Antibody variants against the UPF0122 protein A2V59_01550

The target was the UPF0122 protein A2V59_01550, from the Terrabacteria group: MDRELTERLRVIRLFDTYGRLLSIRQQRLLRLYYHDDLSLSEIAEQDEVTRQAVFDALHRSTEELERLEASLQVMESRRQLIGRLNALATALRRLRERVGADVVAEVEQELDALRRTAG

The starting binder was an antibody Fv, with heavy (HC) and light (LC) chain variable domains: VH: QVQLQQSGPRLVRPSQTLSLTCAISGDSVSSTNAIWSWIRQSPSRGLEWLGRTYYKGVWVNKYAVSVESRITVNPDTSRNQFTLQLNSVTPEDTALYYCARSSDEDNDFHVFYYWGQGTLVTVSS VL: QSALTQPASVSGSPGQSITISCTGTSSDEFGDAHFHWYQQHPDKAPKVLLYEDSKRASGVSSRFSGSKSGNTASLTISGLQAEDQADYHCQSALLFGGAVFGGGTKLTVL

The predicted pose of the binder on its target:
């Protein structure tokens, strides 16, 4: 995966996790850039500021998102939960082979629901 | 006046962990306007920023994508220093390693005004 | 391979002016970024010369000047002197945090 794409996807995940903790102005800026795919120039024209001012504001907003994850670790905790749910799904499939699908069907449905909620 | 003094071994075997220390004088590693980085230099890649740590109520780290899976930068407030750990090294990690300080008082967090003296680390059997 | 491209070497005679270029490989990533320049003499750490494209660091001679146009930064050294013989590195901050350096330019003073 391209370095720039990898870093962009991380910021999108951070924004989806913590965006509501940012100022209203920061939320709008990140949405315009990351969700609406406006260029720095397009945002600058819309907000009547320089392109460099938009760059600096995005950079500082990104650093604030990283500080929130360093403090709260919500993304890391969710990643670990998904990992444990996947391991449980594997173990449950092995049990299914031993005891039959009907025996485990309800548990499989609840596990699949948990994995969708965590994902 | 801020000064950075590096220490650590100069020879590391492949697959081992490279560990370097940067001792700080004239500033605190927990100063909220300071950003502490590791940068390395090799003939084939030139200067390469590896990662940083800084304190804003919690310690915040960022690592270069190229080394993210192998790197840790740790502050040590009791000794006023910060360390680099790079796991699973190969000969391609042979380089001259620097610690550096930048400031969050600028809009750009990455103007490196202060550098350590450099530590040449060779990764070889 | 660096995302910032510099010439590998440049040369000049004392008293002349030379220019070292630094071009980001993506105008979307580097067109609005600031560029910084470092001088590095043999066996020494880099020393910041210019920051934010054109601002001189403390104690740096006015013979060093910088400019930026789009994703290309330029370092100009006027009145070239023997002690200017060194490696020169450009650097930019990444929008997502972190830094990237060019490959470096070796300046030879003839």

The site was almost entirely helical. The HC faced mainly the target stretch from Asp56 to Ser71, while the LC met target residues Arg3 to Val11 and a surface including Tyr33, Leu40, Gln52 and Phe55. Numbering ran sequentially along each chain, without an antibody scheme. All structures and binding outcomes here were computed, and none was measured.

Variant 1. We began with LC phenylalanine 96 to lysine, in CDR-L3, where the ring lay against target Glu7, Arg8, Val11 and Tyr34. Predicted binding was far weaker, and the starting antibody remained the working design. The variant could not be placed reliably, but a charge was probably unwelcome beside the nonpolar surfaces of the valine and tyrosine.

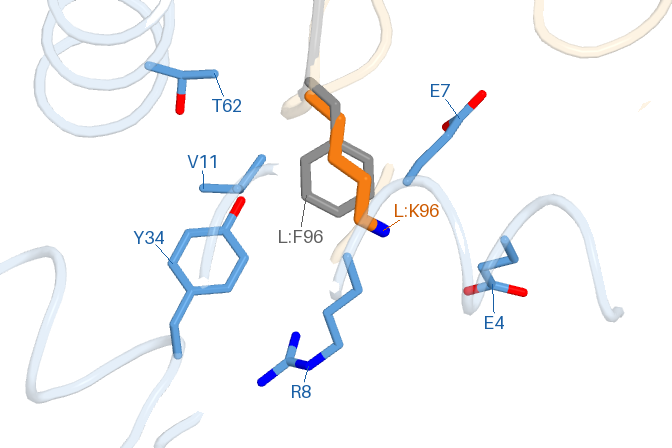
LC phenylalanine 96 (old side chain, gray) to lysine (new, orange), with target residues including Glu7, Val11 and Tyr34 in blue. The close-ups each come from a single predicted structure, whose polar contacts are dashed; the text follows the consensus of the predictions, so the two can differ.

Variant 2. HC histidine 110 to threonine changed a CDR-H3 residue that only grazed target His59. This variant came out behind in the prediction. Its binding geometry was uncertain, and so faint an original contact did little to explain the loss.

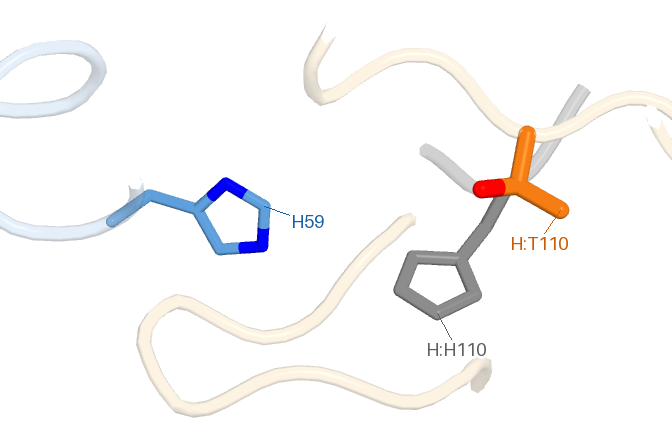
HC histidine 110 to threonine, beside target His59.

Variant 3. In CDR-L1, LC glutamate 29 to tyrosine replaced an acid that formed a salt bridge with target Arg3 but also rested against the like-charged Glu4. The calculation disfavored the change. No dependable complex emerged, though losing the salt bridge may have outweighed any relief from repulsion.

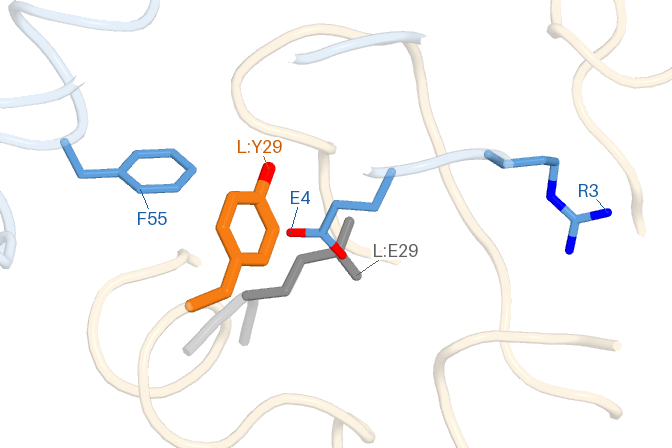
LC glutamate 29 to tyrosine, with target Arg3, Glu4 and Phe55.

Variant 4. LC aspartate 32 to serine fell in the same loop, where the aspartate touched target Leu40 and Arg51 and made a backbone hydrogen bond to Gln52. The variant was predicted to bind better and became the working design. Serine sat against target Arg51 and Phe55, LC Asp28 gained a hydrogen bond to the backbone of target Leu40, and LC Glu29 eased off target Glu4. A smaller, neutral residue plausibly let this acidic loop settle better.

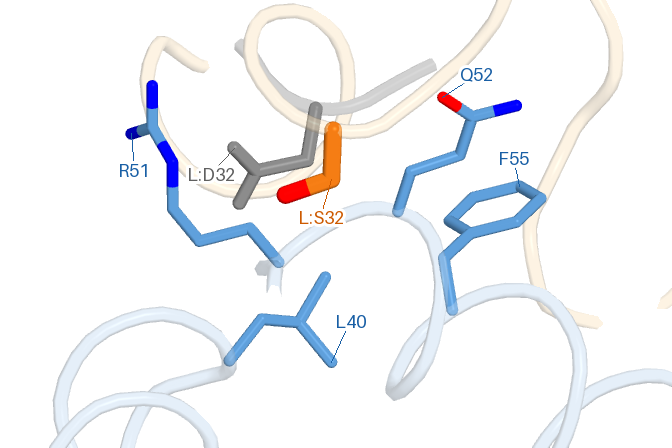
LC aspartate 32 to serine, with target Leu40, Arg51, Gln52 and Phe55.

Variant 5. Next came LC aspartate 28 to tyrosine. This CDR-L1 aspartate touched target Ser39 and Leu40, with hydrogen bonds to the backbone of Leu40 and Ser41 and to the Ser41 side chain. Predicted binding was weaker. Tyrosine merely brushed target Glu4, presumably because a bulky ring could not reproduce the hydrogen bonds of a compact carboxylate.

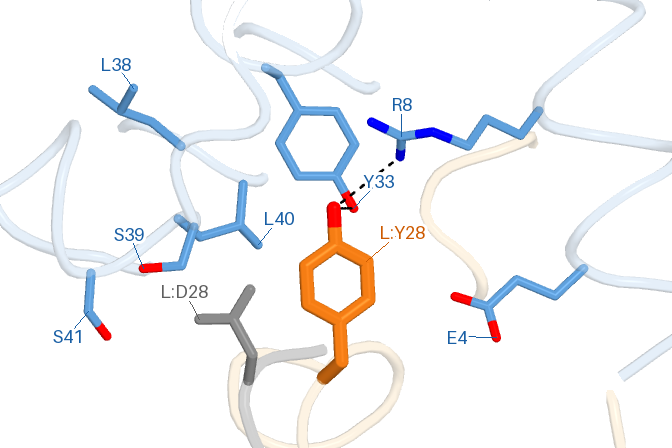
LC aspartate 28 to tyrosine, with target residues including Glu4, Ser39, Leu40 and Ser41.

Variant 6. HC valine 60 to lysine altered a CDR-H2 side chain resting on target Glu66 and Arg67. It came out far behind in the prediction. There was no trustworthy pose to inspect, but a long, positive side chain may have crowded or repelled the arginine.

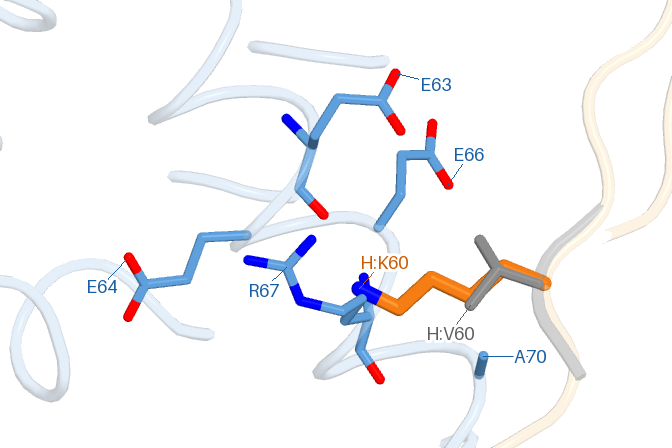
HC valine 60 to lysine, overlaid on the earlier design's pose, near target Glu66 and Arg67.

Variant 7. LC glycine 97 to glutamate added a side chain where CDR-L3 lightly touched target His59 and Glu63. The mutation was strongly disfavored by the calculation. The antibody's placement was unresolved; crowding, repulsion from target Glu63 and loss of a backbone shape peculiar to glycine were all possible causes.

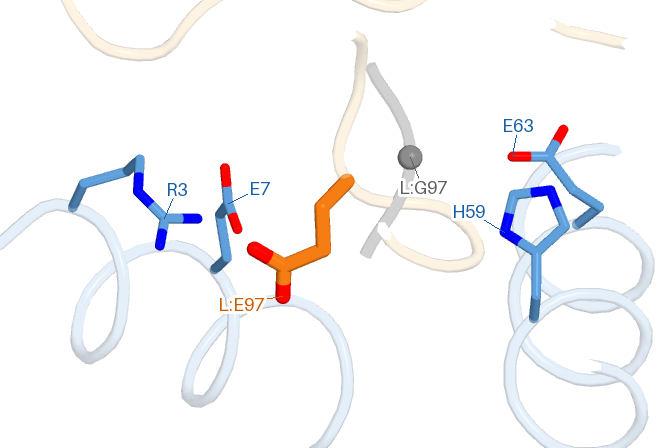
LC glycine 97 to glutamate, overlaid on the earlier design's pose, with target Arg3, Glu7, His59 and Glu63.

Variant 8. One position along, LC glycine 98 to isoleucine changed a residue with no consistent target contact. It came out ahead in the prediction and was carried forward. Isoleucine only skimmed target Glu7, but HC Lys62 gained a salt bridge to that glutamate and HC His110 a hydrogen bond to target His59, while some packing on target Arg3, Thr6 and Arg8 was lost. The benefit was probably indirect, perhaps through a stiffer or repositioned loop.

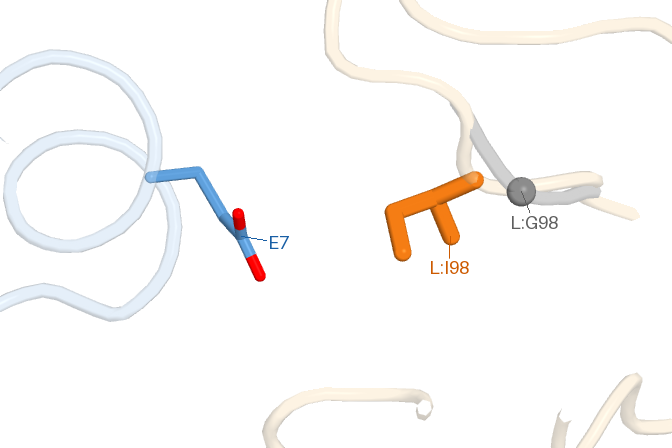
LC glycine 98 to isoleucine, beside target Glu7.

Variant 9. HC aspartate 106 to lysine reversed a CDR-H3 charge that had no stable target partner in the working design. The variant was predicted to bind worse. Lysine made a backbone hydrogen bond to target Arg60, but hydrogen bonds from LC Asp28 to target Ser41 and from LC His34 to target Asp56 disappeared. A positive charge near the arginine may have shifted the fit.

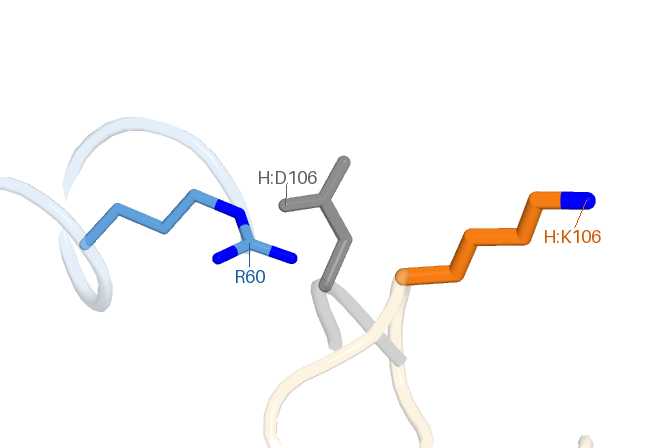
HC aspartate 106 to lysine, beside target Arg60.

Variant 10. Back in CDR-L1, LC alanine 33 to histidine enlarged a residue that lay on target Phe55 and made a backbone hydrogen bond to Gln52. The calculation disfavored it. Histidine kept the phenylalanine contact without that bond, and LC Asp28 lost a hydrogen bond to target Ser41, suggesting that the ring displaced the loop.

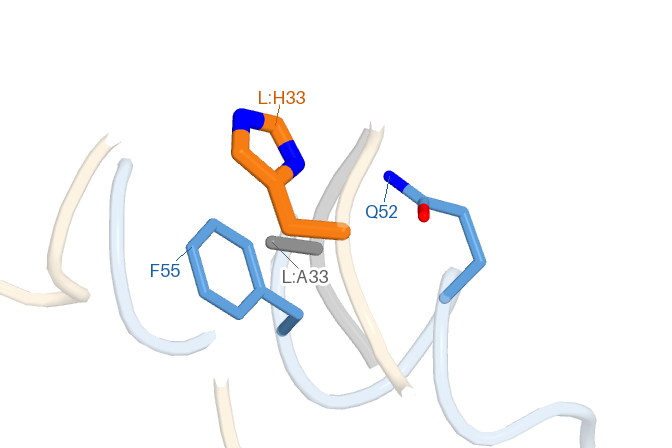
LC alanine 33 to histidine, with target Gln52 and Phe55.

Variant 11. LC serine 32 to aspartate restored the starting residue where serine now touched target Leu40, Arg51 and Phe55. Predicted binding was much weaker. Salt bridges formed from the aspartate to target Arg51 and from LC Glu29 to target Arg3, yet this position lost its Phe55 contact, and HC His110 its hydrogen bond to target His59. As in variant 4, a small, neutral residue seemed to matter more than charge pairing.

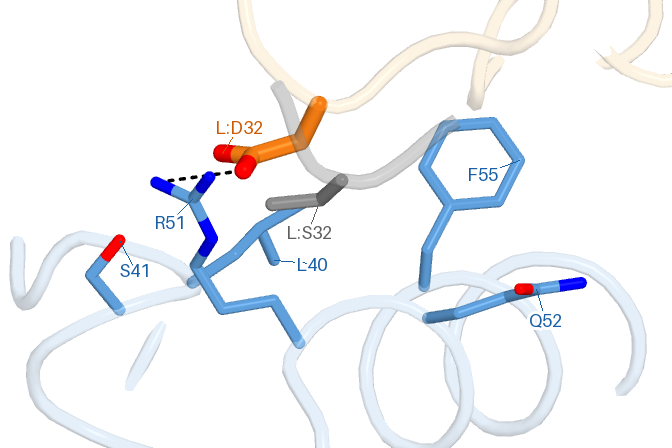
LC serine 32 to aspartate, with target residues including Leu40, Arg51 and Phe55.

Variant 12. LC alanine 33 to serine added a hydroxyl to the residue contacting target Gln52 and Phe55. This one came out behind in the prediction. Both interactions survived, so the contacts offered no clear explanation, although a methyl group may have suited the aromatic ring better.

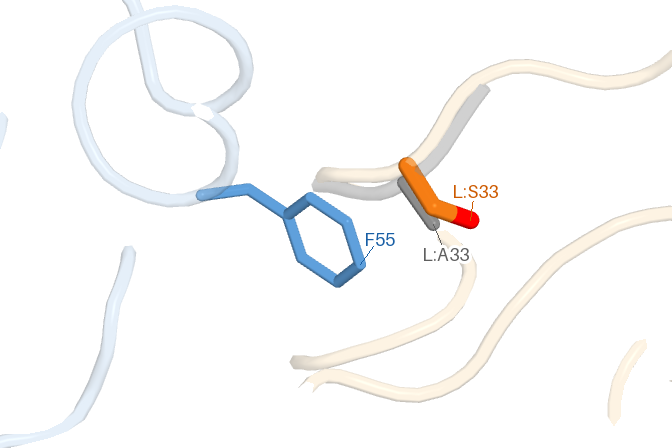
LC alanine 33 to serine, beside target Phe55.

Variant 13. HC tyrosine 54 to phenylalanine removed the CDR-H2 hydroxyl that hydrogen-bonded to target Glu63. The antibody was predicted to bind far worse. It found no reliable pose, and since only the hydroxyl differed, that hydrogen bond was probably an important anchor.

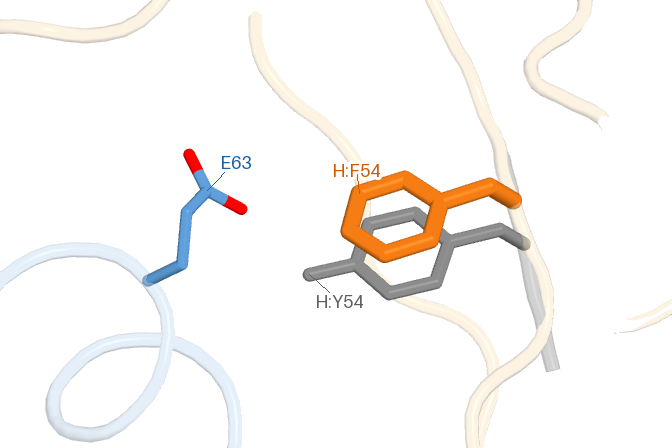
HC tyrosine 54 to phenylalanine, beside target Glu63.

Variant 14. LC phenylalanine 96 to proline replaced a ring that by then lay against target Glu4 and Glu7. The calculation favored the mutation, and it joined the working design. Proline nestled against target Glu7, Val11 and Thr62, with a backbone hydrogen bond to the threonine. Unlike lysine, it kept the position nonpolar, and its rigidity may have held CDR-L3 in a suitable shape.

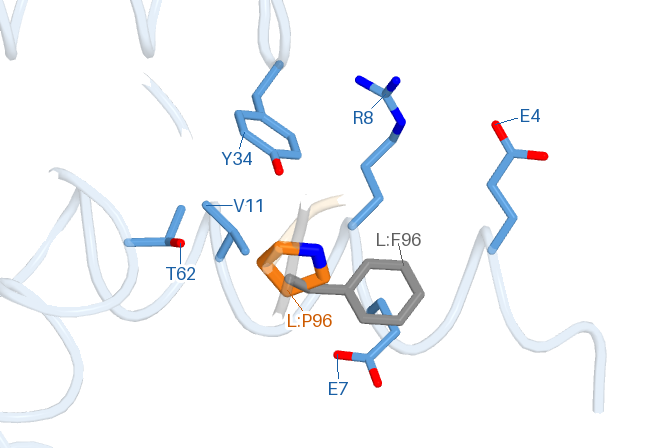
LC phenylalanine 96 to proline, with target residues including Glu7, Val11 and Thr62.

Variant 15. LC isoleucine 98 to histidine exchanged a side chain that now rested on target Glu7. Predicted binding was essentially unchanged, and isoleucine stayed. Histidine made only glancing contact with target Arg3 and Glu7, suggesting that having a side chain here mattered more than its identity.

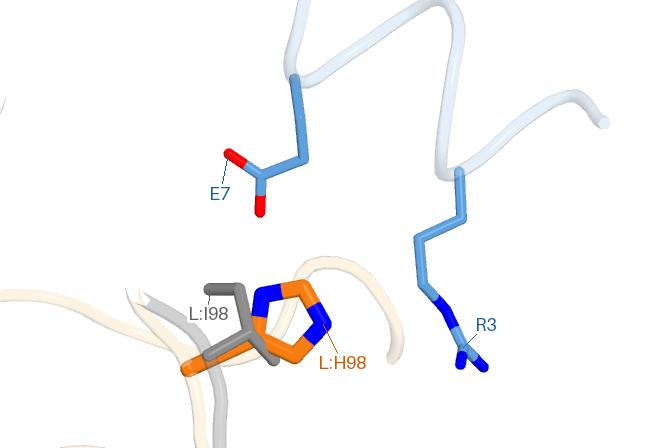
LC isoleucine 98 to histidine, with target Arg3 and Glu7.

Variant 16. LC aspartate 28 to leucine put a nonpolar group of similar shape where the acid touched target Ser39 and hydrogen-bonded to Leu40 and Ser41. Predicted binding was far weaker. No convincing complex was obtained; like tyrosine, leucine presumably could not replace the carboxylate's hydrogen bonds.

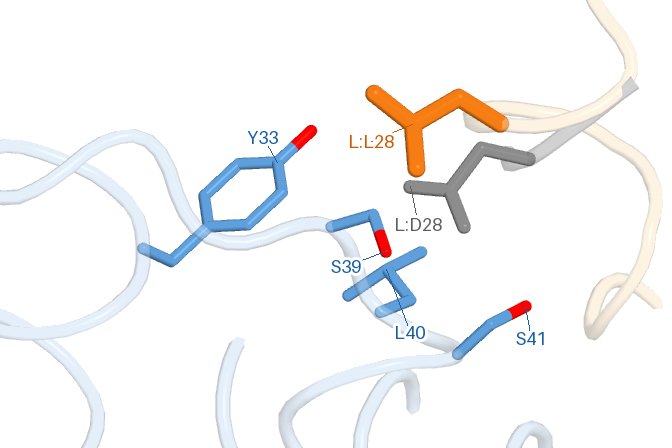
LC aspartate 28 to leucine, overlaid on the earlier design's pose, with target Tyr33, Ser39, Leu40 and Ser41.

The best design overall was variant 14, which combined LC aspartate 32 to serine, glycine 98 to isoleucine and phenylalanine 96 to proline. It was predicted to bind far better than the start, with moderate confidence in the modelled interface.

Its sequence was: VH: QVQLQQSGPRLVRPSQTLSLTCAISGDSVSSTNAIWSWIRQSPSRGLEWLGRTYYKGVWVNKYAVSVESRITVNPDTSRNQFTLQLNSVTPEDTALYYCARSSDEDNDFHVFYYWGQGTLVTVSS VL: QSALTQPASVSGSPGQSITISCTGTSSDEFGSAHFHWYQQHPDKAPKVLLYEDSKRASGVSSRFSGSKSGNTASLTISGLQAEDQADYHCQSALLPGIAVFGGGTKLTVL

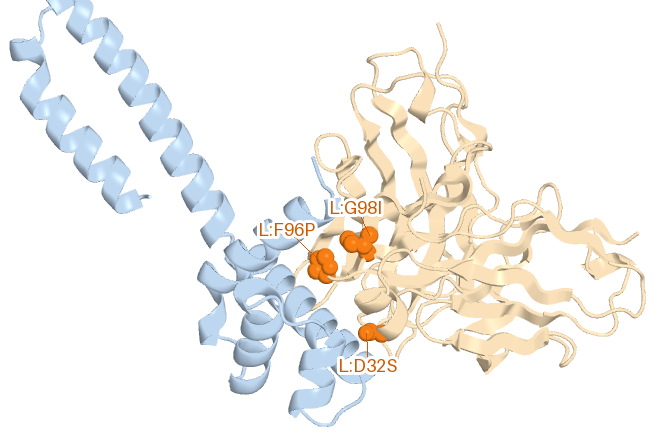
The whole final complex, with the target pale blue, the binder pale orange and the side chains that differ from the start as orange spheres.

So what did this target want from a binder? The predictions favored two polar anchors: LC Asp28 at target Ser39 to Ser41, and the HC Tyr54 hydroxyl at target Glu63. HC Arg52, HC Phe109 and LC Leu95 also contributed to the modelled interface, but were never varied. Around target Phe55, the calculation preferred small, uncharged residues, serine at LC 32 and alanine at LC 33. In CDR-L3 it preferred proline at 96, glycine at 97 and a side chain such as isoleucine or histidine at 98.

The predictions argued against lysine at LC 96, HC 60 or HC 106, against acids at LC 32 or LC 97, and against added bulk or polarity at LC 33. They also favored keeping LC Glu29 over tyrosine and HC His110 over threonine. Overall, they rewarded intact hydrogen-bond anchors and a close loop fit, and an extra salt bridge was no guarantee of stronger predicted binding.